Side-chain replacements in a minibinder against LptE

The starting design is a 77-residue helical minibinder modelled against LptE, the LPS-assembly lipoprotein of Pseudomonadota.

Target sequence: MQQNRRQVLRASALLAAALSLSACGFQPRREPELLFQSIALTGFAPGSPLAQELRRQLARTPVKLVEDPNRAELVLEALLDERDKTSVVTTTAGQIREWQLRVKLDFLLRTPAGEVLLPNTQLRMSRDMNTTESAALAKEQEEAQLYRAMQSDVVNQLLRRLAAVRLPS

Starting binder sequence: GGLSEFEFVSFMLALNFDYDQGLQLFEIYKIALGNAEVFKRLYDFIEKYFLKYPDDEEAKYYFERFKKIYEDFMKNQ

Predicted structure:
């Protein structure tokens, strides 16, 4: 009886939220307003997930992605592009109970001639993942989703830094 | 059925919602699968943001699957 009331009240609250989704604060991140016309990416590993996501987000802006760094207005240079997974909680029997997943990006922004506009900047994101009773396939999907979520956050932070850039006169 | 949690959250991330919003919107999506009024409002809300990115192939992939589920649901009401 009490359990059914809680479920009905929870469902009613979610239904009310669904009827007014914008009023509940569901809004995506806004696209950056970039003040430069073209950019080249360098220093990322081949097939870098961060580079792929950054290219996807830049394609939503008027900025042209240029392959040759010497032909771009600005060059974004990756100095570190890494993921890691470390254990952080173990049981008294020594079994790992919790993992910490991390995404790391170090970058700078320069002109092709070498003038640095943003110095070496470090972006870091982490999320914890519990070792639950879930099937191994479900844990692999959860891990991938958490890495993707952190990747999205890092790229958003990077784009906000780019939006603050003013070109030299 | 419907989109899994992984698929739905991936869709929300493709539309630039953050991870926590994606999880909350999935809870609403689960209600929508049993309630036509909720589903229509959720569909209209998500479509609004999808239309901002007409050339984004990842968002299109998820939206086409989401739209098919919505249309099949509404057809059977």

The binder's first helix lies along the target helix bearing Q145, R148 and A149. Its next loop and its second and third helices meet the target loop from F26 to E31 and the hydrophobic helix before it. A later binder loop and the start of the fourth helix face target R56 and R60.

All structures and outcomes here come from computation, not measurement. Each mutant is made from, and compared with, the current lead, which at first is the starting design.

1. Binder I31, in the second helix, rests against target L14. Is I31R predicted to compromise binding? No, predicted binding is about the same, and the replacement is not kept. The arginine finds no steady partner, which suggests that this hydrophobic contact contributes little.

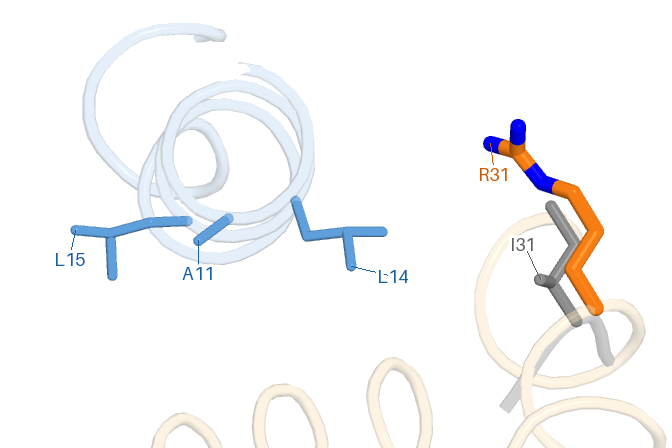
I31R near target A11, L14 and L15, with the old side chain gray, the new one orange and target residues blue. In every panel, a dashed line is a polar contact in that particular model; the text goes by what most predictions agree on, which may be fewer bonds.

2. Binder F45, in the third helix, lies against target L21 and F26. How does F45Y compare with the current lead in predicted affinity? It matches it closely and is not kept. The tyrosine stays against target F26 and hydrogen-bonds to its backbone but leaves L21, so the polar gain may just offset a hydrophobic loss.

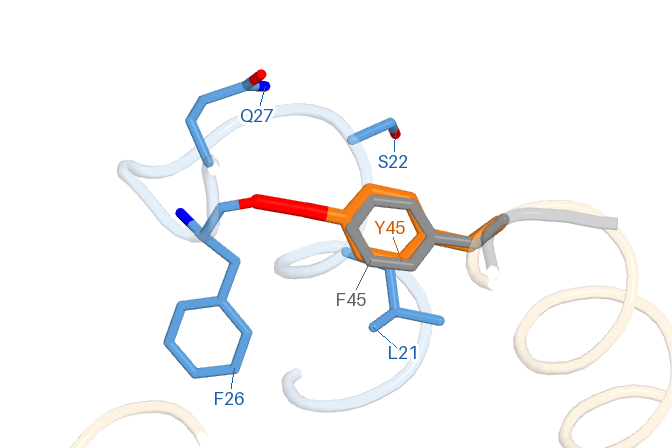
F45Y with target L21, S22, F26 and Q27.

3. Binder Y19, in the second helix, nestles among target R127, Q145, L146 and A149. Is predicted binding up, down or flat after Y19F? Flat, so the tyrosine stays. Phenylalanine touches the same residues, suggesting that the ring matters more than its hydroxyl.

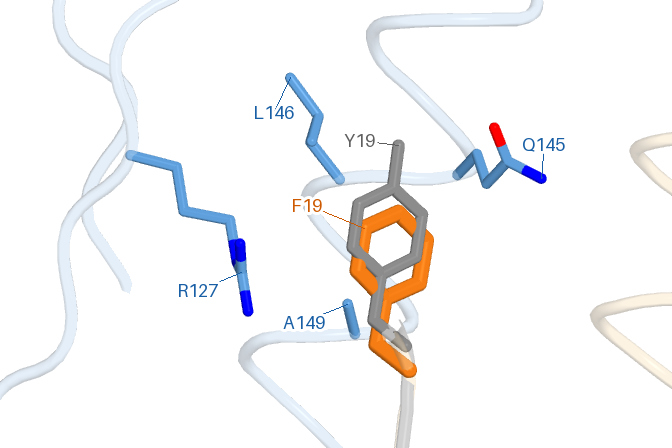
Y19F with target R127, Q145, L146 and A149.

4. Binder E58, in the fourth helix, forms salt bridges with target R56 and R148 and sits near target E53. Would you regret ordering E58L? Not by the prediction: binding improves, and this mutant becomes the current lead. Leucine gives up the salt bridges and leans on target R56. Relief of repulsion from E53, along with nonpolar contact with the arginine, probably outweighs the lost charge pairing.

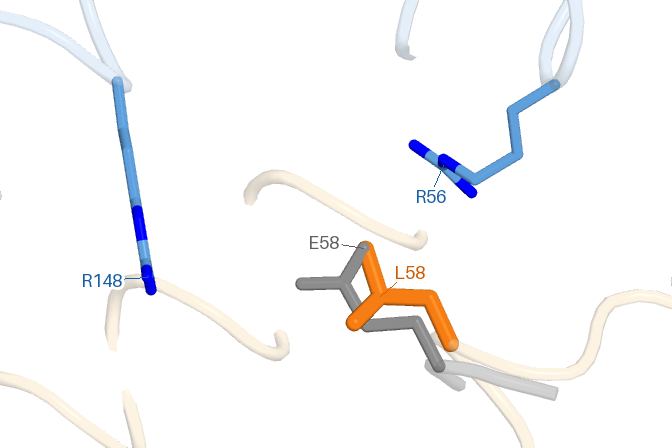
E58L with target R56 and R148.

5. In the binder's first helix, S10 hydrogen-bonds to target R148, and L13 touches target R148 and A149. What is the verdict on S10R with L13F? Unfavorable, with weaker predicted binding, and neither is kept. The phenylalanine retains leucine's partners, while the new arginine brings its positive charge up against target R148. Repulsion is a plausible cause, but the pairing leaves added bulk at position 13 as a suspect too.

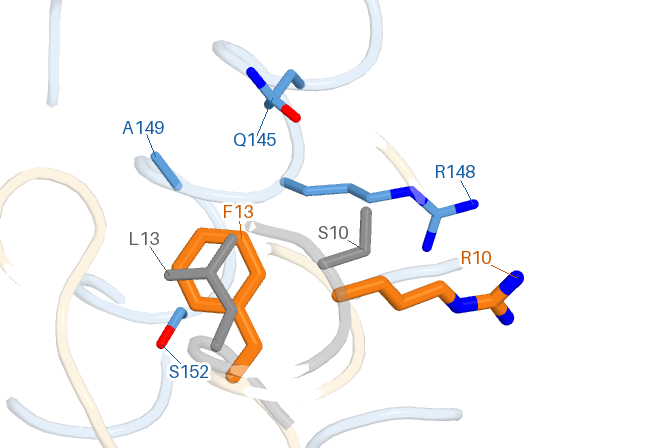
S10R and L13F with target Q145, R148, A149 and S152.

6. Binder F45 touches target L21 and F26, while binder Y53, in the loop after the third helix, lies against target E31 and R60 and hydrogen-bonds to E31. Is F45M with Y53F expected to compromise binding? No, predicted binding strengthens, and both replacements enter the current lead. Methionine keeps only target L21, and phenylalanine keeps E31 and R60 without the hydrogen bond. Elsewhere, binder K52 gains a salt bridge to target E31, binder Y49 a hydrogen bond to target Q27, and binder N35 a contact with target L14, while binder A14 and N16 lose hydrogen bonds to target R60. The interface may be settling into a better fit, though neither replacement can be credited alone.

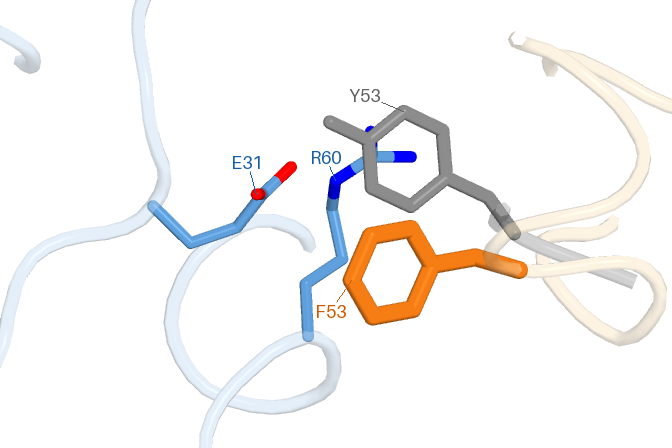
Y53F with target E31 and R60.

7. Binder R41, in the third helix, lies along target A18 and L21 and hydrogen-bonds to the A18 backbone. How does R41K compare with the current lead? Its predicted affinity is much the same, and arginine stays. Lysine loses the hydrogen bond but touches the same residues, so the long aliphatic stem they share may be what counts.

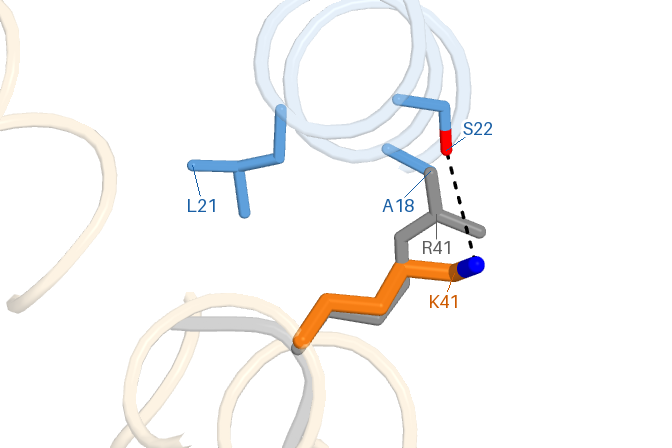
R41K with target A18, L21 and S22.

8. Binder Y49, in the third helix, hydrogen-bonds to target Q27 and rests on target P28. Is computed binding up, down or flat after Y49M? Sharply down, and the mutant is dropped. Methionine still reaches P28 but loses the hydrogen bond, and binder M45 and K52 lose their contacts with target L21 and E31. A rigid ring with a polar tip probably steadies this whole stretch.

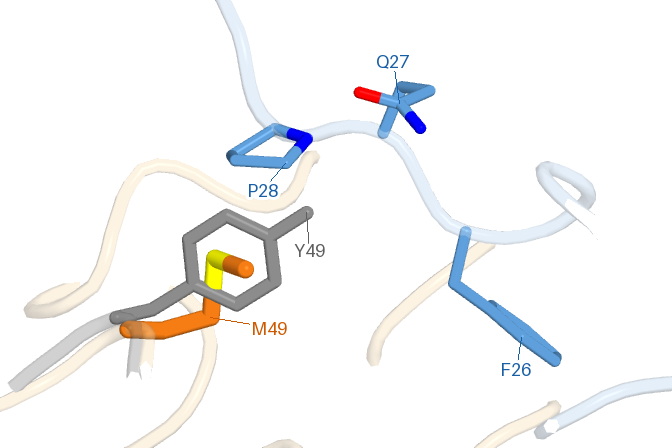
Y49M with target F26, Q27 and P28.

9. Binder A59, in the fourth helix, has no steady contact with the target. Would you regret ordering A59V? Probably, since predicted binding gets worse, and alanine stays. Valine only grazes target R56 and R60, while binder M45, Y49 and K52 lose their links to target L21, Q27 and E31. The branched side chain, less suited to a helix, may nudge its neighbors out of place.

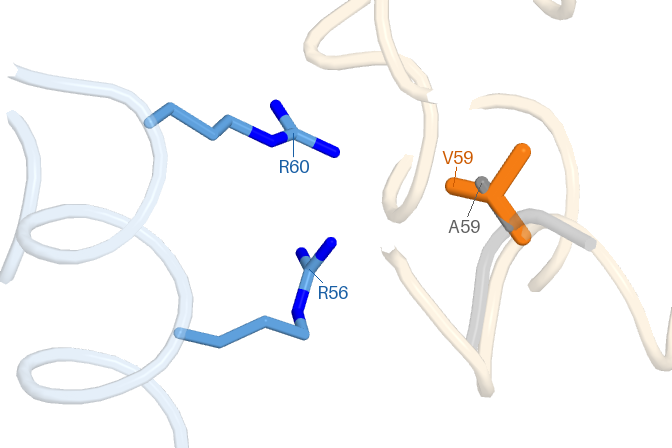
A59V with target R56 and R60.

10. Binder N16, in the loop after the first helix, makes a backbone-to-backbone hydrogen bond with target R29 and also hydrogen-bonds to target Q57. What is the verdict on N16Y? Very unfavorable: predicted binding is far weaker, and the mutant is dropped. The model cannot place it reliably, so its contacts are unknown. A large ring probably does not fit where the two backbones come so close.

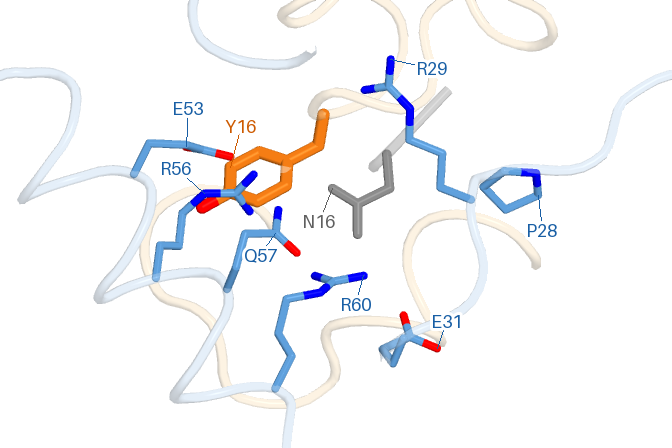
N16Y laid onto the earlier design's pose, with target residues including R29, Q57 and R60.

11. Binder L15, in the first helix, just brushes target P28 and R60, and binder D56, in the loop before the fourth helix, forms salt bridges with target R56 and R60. Is L15W with D56E predicted to compromise binding? Yes, severely, and neither is kept. Both new residues retain the old contacts, although binder Y49 loses its hydrogen bond to target Q27. The contacts do not explain so large a fall or show which replacement causes it.

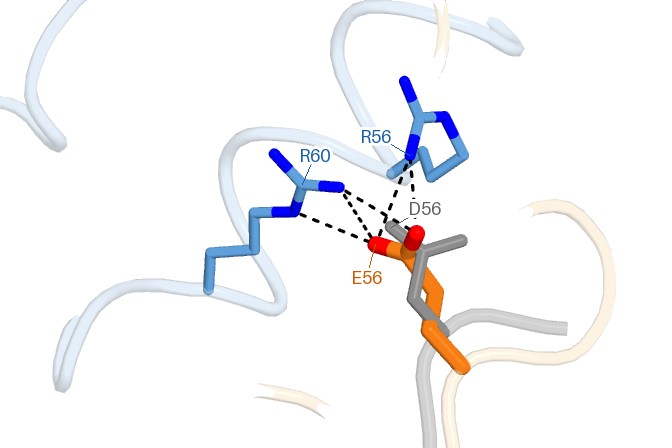
D56E with target R56 and R60.

12. In the current lead, binder R41 still meets target A18 and L21, and binder A59 has no steady partner. How does R41K with A59V compare in predicted affinity? It falls short, and the pair is dropped. Lysine again loses the bond to the target A18 backbone, valine skims target R56 and R60, and binder Y49 lets go of target Q27. Given how each fares alone, valine is the likelier cause.

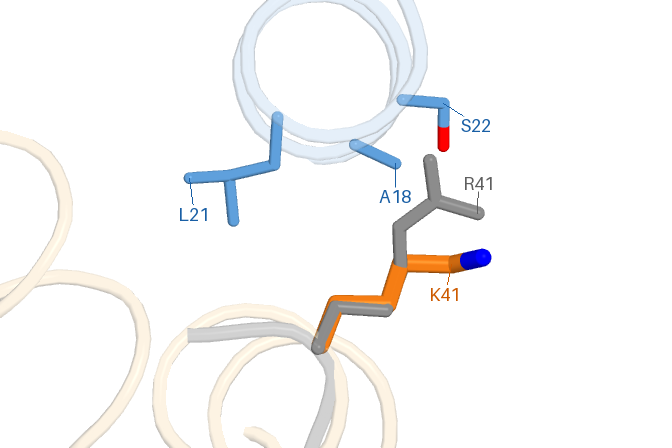
R41K with target A18, L21 and S22.

13. Binder F53 lies against target E31 and R60. Is modelled binding up, down or flat after F53I? Far down, so phenylalanine stays. Isoleucine touches only R60, and binder M45, Y49 and K52 lose their links to target L21, Q27 and E31. Tyrosine and phenylalanine each reach both E31 and R60, so the site seems to need a broad, flat ring rather than hydrophobicity alone.

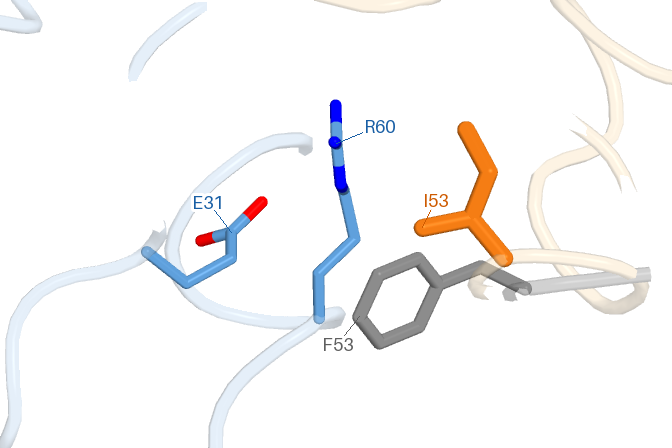
F53I with target E31 and R60.

14. Binder F17, in the loop after the first helix, sits against target F26, Q27 and P28. Would you regret ordering F17S? Probably: predicted binding is much worse, and the mutant is dropped. No trustworthy bound arrangement emerges. Small, polar serine presumably cannot cover the target loop as the ring does.

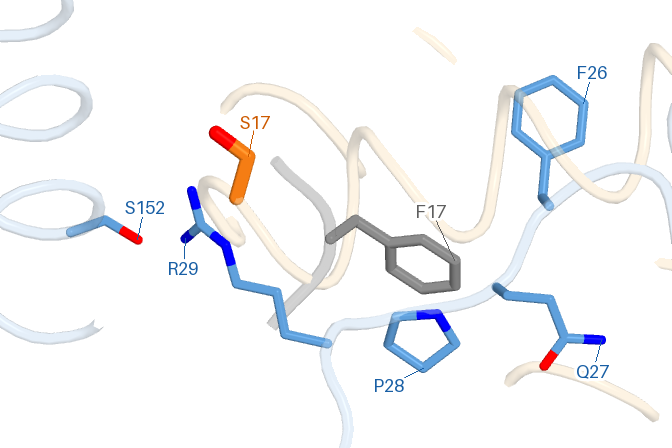
F17S laid onto the earlier design's pose, with target residues including F26, Q27 and P28.

15. Binder D18, in the same loop, makes only glancing contact with target R29. What is the verdict on D18W? Strongly unfavorable, with far weaker predicted binding, so aspartate stays. The mutant's position on the target is uncertain, and the sparse original contact explains little. Tryptophan may crowd the loop or remove a useful negative charge near target arginines.

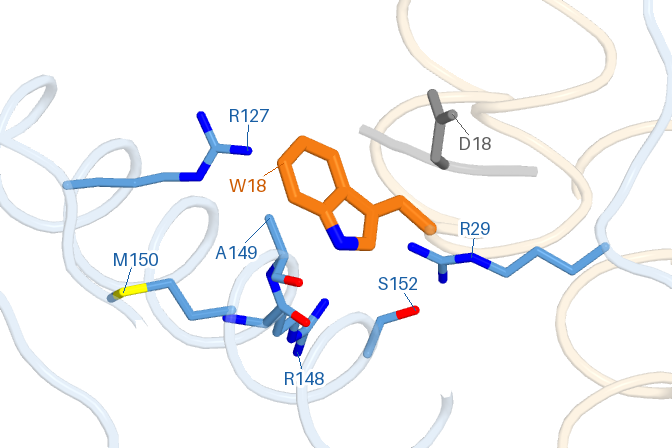
D18W laid onto the earlier design's pose, with target residues including R29, R127 and R148.

16. Binder S10, in the first helix, hydrogen-bonds to target R148. Is S10G expected to compromise binding? No, predicted binding strengthens, and this mutant becomes the current lead. Glycine hardly touches R148, which now hydrogen-bonds to the backbone of binder F6. Removing the side chain may give the arginine room to reach the helix, consistent with the poorer result for the mutant containing S10R.

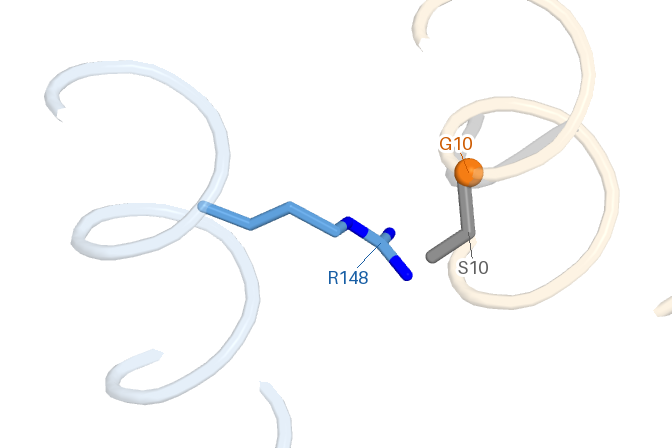
S10G with target R148.

The best design overall carries S10G, F45M, Y53F and E58L. It is predicted to bind far better than the starting design, and its interface is modelled with confidence.

Final binder sequence: GGLSEFEFVGFMLALNFDYDQGLQLFEIYKIALGNAEVFKRLYDMIEKYFLKFPDDELAKYYFERFKKIYEDFMKNQ

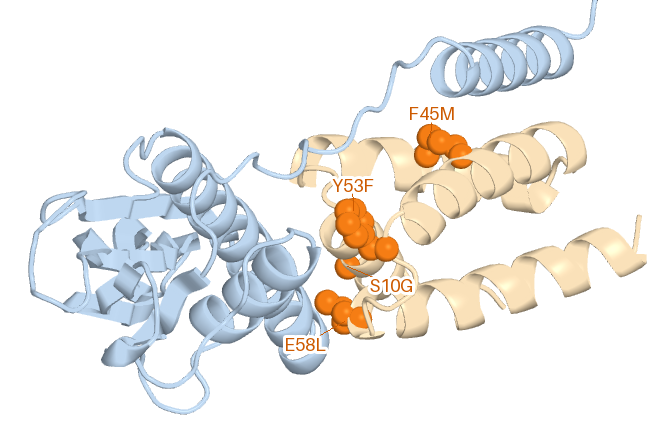
The final complex, with the target pale blue, the binder pale orange and side chains that differ from the start as orange spheres.

Against LptE, the predictions favor aromatic rings at binder positions 17, 49 and 53: phenylalanine over target F26 to P28, tyrosine reaching target Q27 and P28, and phenylalanine across target E31 and R60. They favor a compact, polar N16 beside target R29 and Q57, with D18 retained nearby. Near the target's arginines, they prefer glycine at binder position 10, leucine rather than glutamate at 58 and alanine at 59, with D56 supplying salt bridges, although that residue is never varied alone. Binder positions 19, 31, 41 and 45 tolerate the replacements tried.

The predictions argue against removing the rings at binder positions 17, 49 and 53, putting bulky aromatics at 16 or 18, and placing valine at 59. They also disfavor the pairs S10R with L13F and L15W with D56E, without singling out either member.